A proline on a loop just beyond the end of a helix marked this site, its ring set between a valine and an aspartate on the protein's surface. The target was an ester cyclase from a Candidatus Rokubacteria bacterium, and the binder was a nanobody. All structures and outcomes here came from computational prediction, and none was tested by experiment.

Target sequence: MPESENKALVRRLLEELRDGWHPATIEKYFAPDYQRHLTATSTPLTRDEQRQRAIRLRVAFPDAQATLEDIFAEGDRVAYRLTIRGTHTGEFLGVPAAGRRVAVSFIAIVRIVDGKLVEEWGGLDQPDLIRQMRGSPSAS

Starting nanobody: DVQLQESGGGLVQAGGSLRLSCAASGSLLSFLLVGWWRQAPGKEREFVARILNGDSILLADSVKGRFTISIDSAENTLALQMNRLKPEDTAVYYCFALNEGDYWGQGTQVTVSS

The predicted pose of the binder on its target:
Amino acid sequence: MPESENKALVRRLLEELRDGWHPATIEKYFAPDYQRHLTATSTPLTRDEQRQRAIRLRVAFPDAQATLEDIFAEGDRVAYRLTIRGTHTGEFLGVPAAGRRVAVSFIAIVRIVDGKLVEEWGGLDQPDLIRQMRGSPSAS
Amino acid sequence: DVQLQESGGGLVQAGGSLRLSCAASGSLLSFLLVGWWRQAPGKEREFVARILNGDSILLADSVKGRFTISIDSAENTLALQMNRLKPEDTAVYYCFALNEGDYWGQGTQVTVSS
Repeated sequence: MPESENKALVRRLLEELRDGWHPATIEKYFAPDYQRHLTATSTPLTRDEQRQRAIRLRVAFPDAQATLEDIFAEGDRVAYRLTIRGTHTGEFLGVPAAGRRVAVSFIAIVRIVDGKLVEEWGGLDQPDLIRQMRGSPSAS
Repeated sequence: DVQLQESGGGLVQAGGSLRLSCAASGSLLSFLLVGWWRQAPGKEREFVARILNGDSILLADSVKGRFTISIDSAENTLALQMNRLKPEDTAVYYCFALNEGDYWGQGTQVTVSS
């Protein structure tokens, strides 16, 4: 089933990304014409721009690890949800590093063609991440 | 491609000092970030100290005032000077470097006896 194969591909990608965003991993899993949509209205990121963005995230959270919470597939699309945990060791989203542990939700949809990611939507829960980086109490 | 090798671990009494070193196969000053993480048995790996862009130092709160991180550019080594060691500093210490990807050393054991 293409959906089962597409889910397996995403699982393998997430496993390899535990070791960082190496160029070989990008070539293996991402199409040359890959586009990342960060918002509904902004120009999509290219594959190289997404890799450069991912490296900046790794500088901010070098020990970040993701737990796969949910994964679903329909047609050429896979939706997945992660909890990403790491230590804030570099400036990010205007917040200076303070060495705090963070745990943040990440939800994305990816489109897969010929065994490679060609499009991606979604991302981190940025307001919650900012609150945690600043050490603000949870709203309760 | 990038290889990191830690040394300097061992057994030390509480209150003592150790100096860890990490040798790299490439120039340490060429990395965006270099640093030290540690992992105690049954715990997740935790941040200790890092140098960003060759000059911006951050230390975990638990080690501030006791640990110092530096690069010896002549020997191309990353160092962690650990003073006033406590039993809770017992862990495997890992060297880390980041540029195009993440690179971890194999770790060196530090054991602090009470």

Residues were numbered sequentially along each chain, without an antibody numbering scheme. The proline was the target's P62, and the binder's L33, W37 and F96 gathered around it. The binder's L32 and L98 lay on the preceding helix, while its F47, R50 and L58 met the target's T89. Each round changed the incumbent, the best design up to that point.

The first round made D102P in CDR3, where the aspartate had rested on the target's D19 and G20 and formed a salt bridge with its R58. The change was predicted to be favorable for binding, and it was carried forward. The proline lay against D19 and R58, and the binder's E100 gained a backbone-to-backbone hydrogen bond with the target's W21. Besides the salt bridge, the binder gave up L33's contact with V59, Y103's with H22, and the hydrogen bond from E100's backbone to R51. Stiffening the loop and removing a negative charge beside D19 may have outweighed those losses.

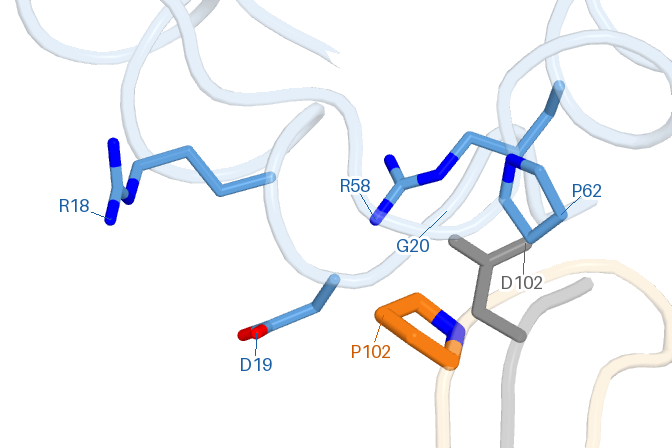
D102P near the target's D19, G20 and R58, with the old side chain in gray, the new one in orange and target residues in blue. In every panel, a dashed line is a polar contact in that particular model; the text counts only contacts that most of the models share.

Next came F96Y, at a CDR3 phenylalanine that had leaned on the target's P62. Against the incumbent, it likely won on predicted binding, and the tyrosine was kept. The ring stayed on P62, and the side chain now also hydrogen-bonded to that residue's backbone. Aromatic rings sit well against proline, and the added hydroxyl probably supplied a polar anchor without sacrificing that fit.

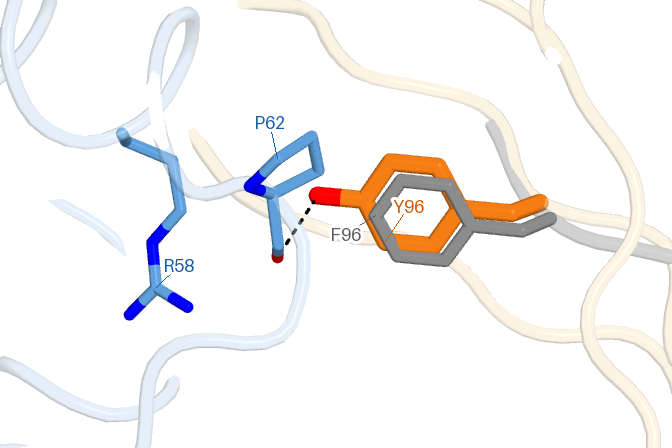
F96Y beside the target's R58 and P62.

G101L put a side chain on a CDR3 glycine that had only grazed the target's D19, G20 and H22. The model marked this as probably a worse binder. The nanobody docked differently, with the leucine against the target's Q126 and P127 and its backbone hydrogen-bonded to Q126. The original arrangement may have depended on glycine's small size or its freedom to bend.

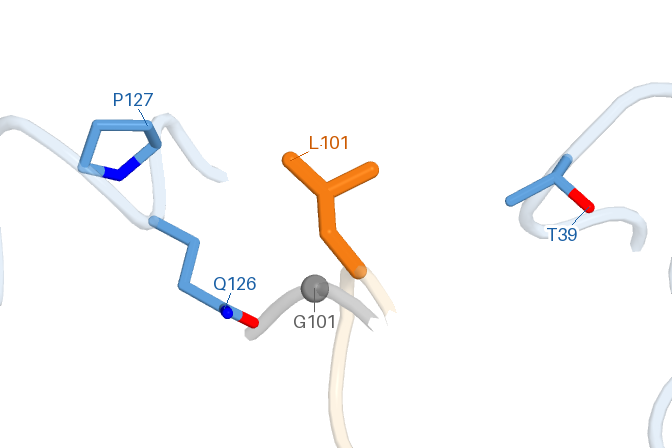
G101L with the target's T39, Q126 and P127, the old binder superimposed on the new pose.

In CDR1, L33W replaced another residue touching the target's P62. It seemed to diminish predicted affinity. The tryptophan reached V59, P62 and T89 and hydrogen-bonded to T89, and the binder's W37 picked up T87. However, the target's D63 lost both its hydrogen bond with W37 and its contact with the binder's W104. The bulky ring apparently made its own contacts at the expense of more useful ones nearby.

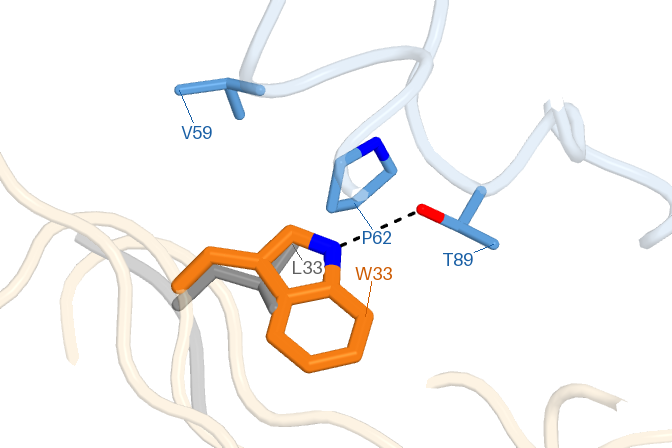
L33W among the target's V59, P62 and T89.

Y96T exchanged the tyrosine, with its packing and hydrogen bond at the target's P62, for threonine. As far as modelled binding went, it was severely detrimental. No reliable docking emerged. Threonine retained a hydroxyl, but presumably could neither cover the proline nor reach its backbone.

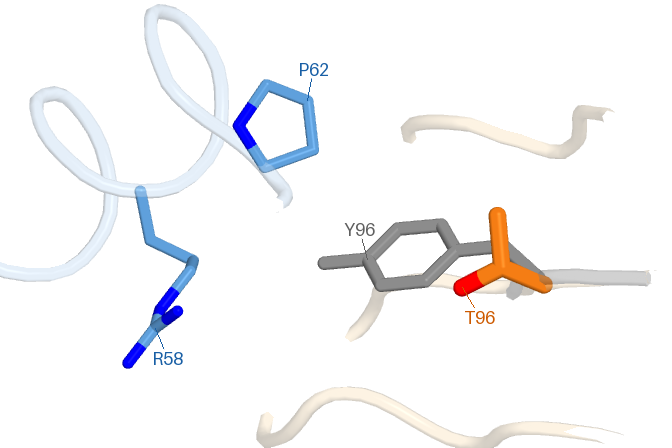
Y96T overlaid on the earlier design's pose, near the target's R58 and P62.

The following round made L58F in CDR2, where the leucine had sat against the target's T89. For this variant, binding was expected to be far weaker than the incumbent's. The model could not place the nanobody with confidence, so no new contacts explained the loss. A rigid, wider ring may have fitted poorly in a spot that suited leucine.

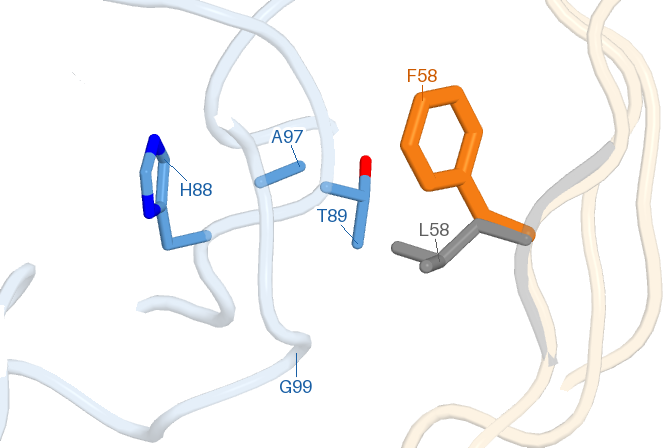
L58F superimposed on the earlier pose, with the target's H88, T89, A97 and G99.

N99F altered a CDR3 asparagine that had just brushed the target's I55. It was computed to be strongly unfavorable for binding. The position of the nanobody became uncertain. Although a phenyl ring beside isoleucine looked chemically reasonable, it may have crowded the interface or disturbed the shape of CDR3.

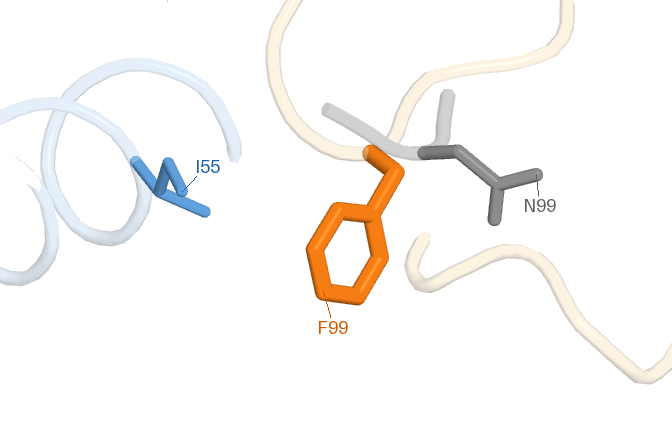
N99F placed on the earlier pose beside the target's I55.

Its neighbor was changed by L98S, at a leucine that had lain across the target's R58 and V59. Against the incumbent, this likely lost on predicted binding, and by a wide margin. No dependable complex was found. Serine, small and polar, probably left uncovered the nonpolar patch formed by valine and the hydrocarbon stem of arginine.

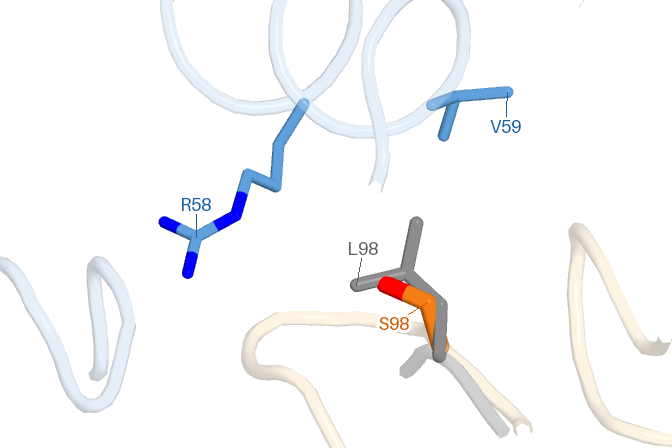
L98S near the target's R58 and V59.

L52N introduced an amide in CDR2, where the leucine had made only glancing contact with the target's V59. The prediction was of a probably much worse binder. The nanobody adopted another pose, in which the asparagine hydrogen-bonded to the target's E49. The old contact was too faint to explain so large a loss, though the leucine may have supported the binder's own loops.

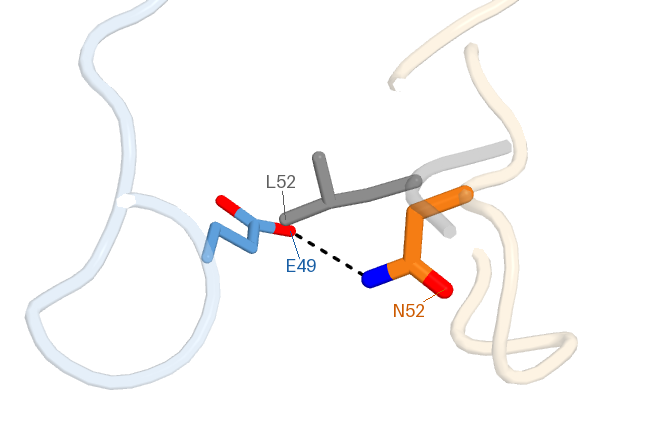
L52N and the target's E49, with the old binder laid over the new pose.

Also in CDR2, G54D replaced a glycine that had no consistent contact with the target. It seemed to enhance predicted affinity, and the variant became the incumbent. The aspartate made no lasting contact either, so the interface did not account for the gain. An effect on the CDR2 turn, or a distant attraction to this arginine-rich site, was possible.

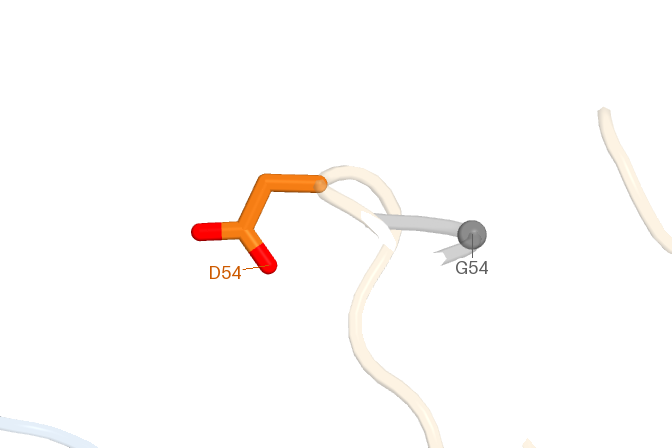
G54D with the old binder laid over the new pose and no target residue near enough to draw.

Y96S returned to the tyrosine that covered and hydrogen-bonded to the target's P62. For binding the target, it was predicted to be highly detrimental. As with threonine, the model settled on no trustworthy placement, again suggesting that a hydroxyl on a short side chain could not stand in for the ring.

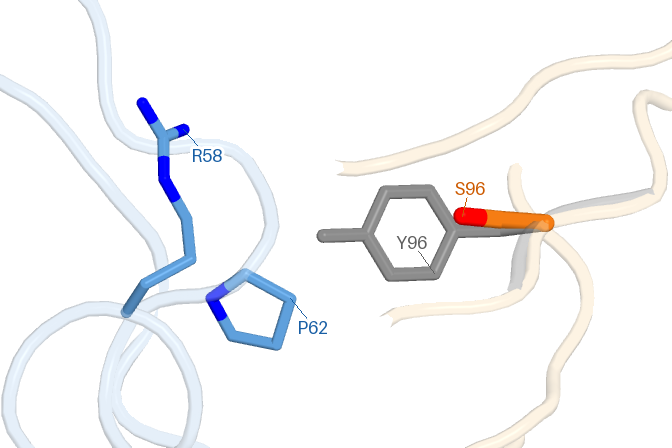
Y96S superimposed on the earlier pose, beside the target's R58 and P62.

L33R put a positive charge where the CDR1 leucine had touched the target's P62. We would have expected this variant to bind much more weakly than the incumbent. Its docking was unresolved. Arginine's length and charge probably suited this nonpolar spot poorly, and together with tryptophan it suggested a preference for a compact hydrophobic residue.

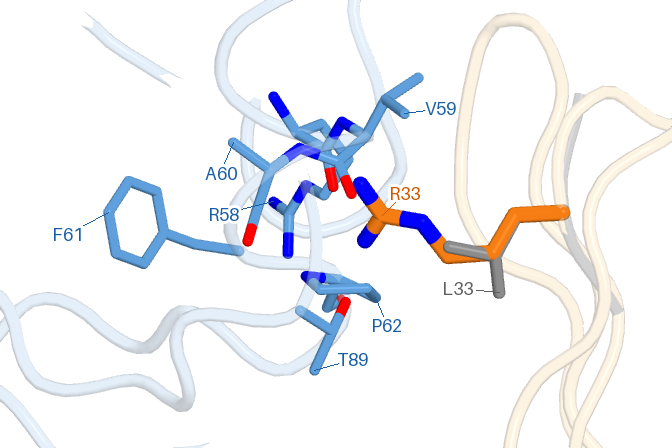
L33R overlaid on the earlier pose, with the target's R58 through P62 and T89.

Y96G removed altogether the side chain that had packed on the target's P62 and bonded to its backbone. The change was modelled as very unfavorable for binding. Glycine kept no regular contact with the target. The binder's E100 gained contacts with W21 and H22, and its P102 with R58, but these evidently did not make up for the missing ring.

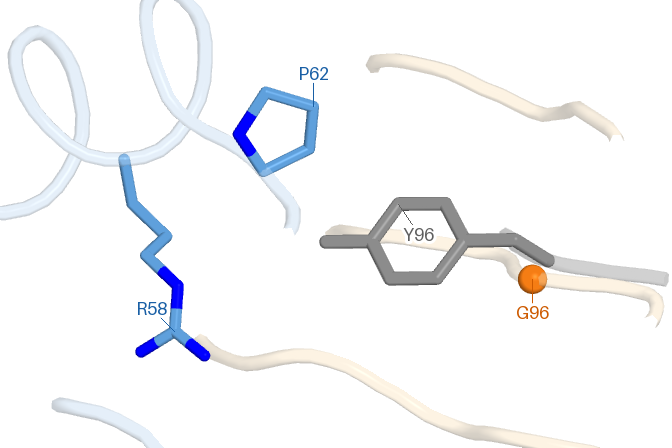
Y96G near the target's R58 and P62.

L98V shortened the leucine resting on the target's R58 and V59 while keeping it hydrophobic. Set against the incumbent, it likely lost heavily on predicted binding. The model offered no firm arrangement of the complex. Being nonpolar was apparently not enough, since valine branches close to the backbone and probably lacked leucine's reach.

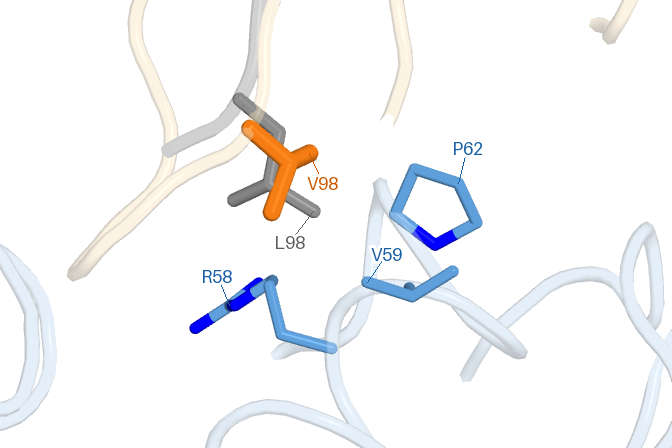
L98V with the target's R58, V59 and P62.

L98Y enlarged the same residue over the target's R58 and V59. The model rated it as probably a worse binder, though the loss was smaller than with serine or valine. Tyrosine held both contacts and added the target's I55. Across the variants tried, reaching the helix seemed to matter most, with leucine's shape fitting better than a broad ring.

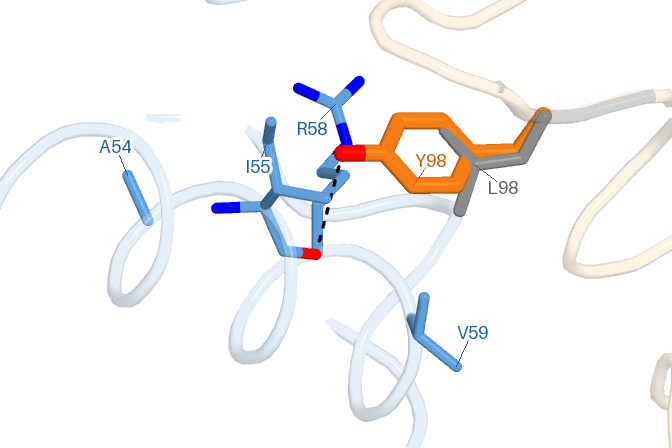
L98Y against the target's A54, I55, R58 and V59.

The best design overall was D102P/F96Y/G54D, which was predicted to bind far better than the starting nanobody and had a confidently modelled interface.

Final nanobody: DVQLQESGGGLVQAGGSLRLSCAASGSLLSFLLVGWWRQAPGKEREFVARILNDDSILLADSVKGRFTISIDSAENTLALQMNRLKPEDTAVYYCYALNEGPYWGQGTQVTVSS

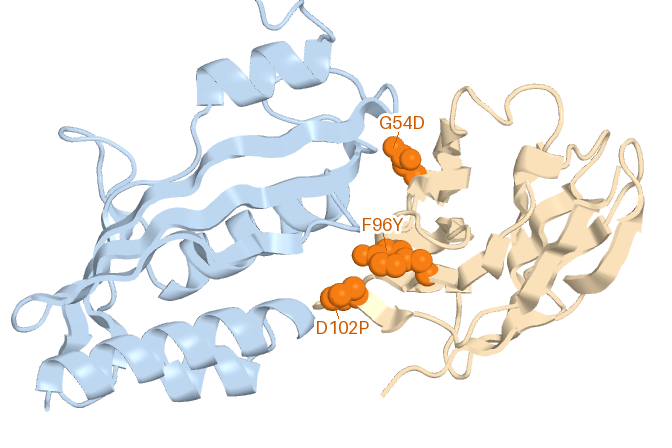
The whole final complex, with the target in pale blue, the binder in pale orange and the changed side chains as orange spheres.

The predictions favored a binder built around the target's P62, with an aromatic ring at binder position 96, preferably tyrosine for its hydrogen bond to the backbone. They favored leucine at 33 beside that proline, at 98 over the target's R58 and V59, and at 58 against its T89. Proline at 102 suited the edge near the target's D19, and aspartate at 54 helped for reasons the contacts did not reveal.

The modelled interface also included binder residues that were never varied: L32 on the target's V59, W37 and W104 at D63, F47 and R50 at T89, and salt bridges from E44 to R101 and from E100 to R51. The predictions argued against small residues at binder positions 96 and 98, bulky ones at 33, 58, 98, 99 and 101, a positive charge at 33, and trading leucine for asparagine at 52. Extra contacts from a larger side chain were no guarantee of better predicted binding.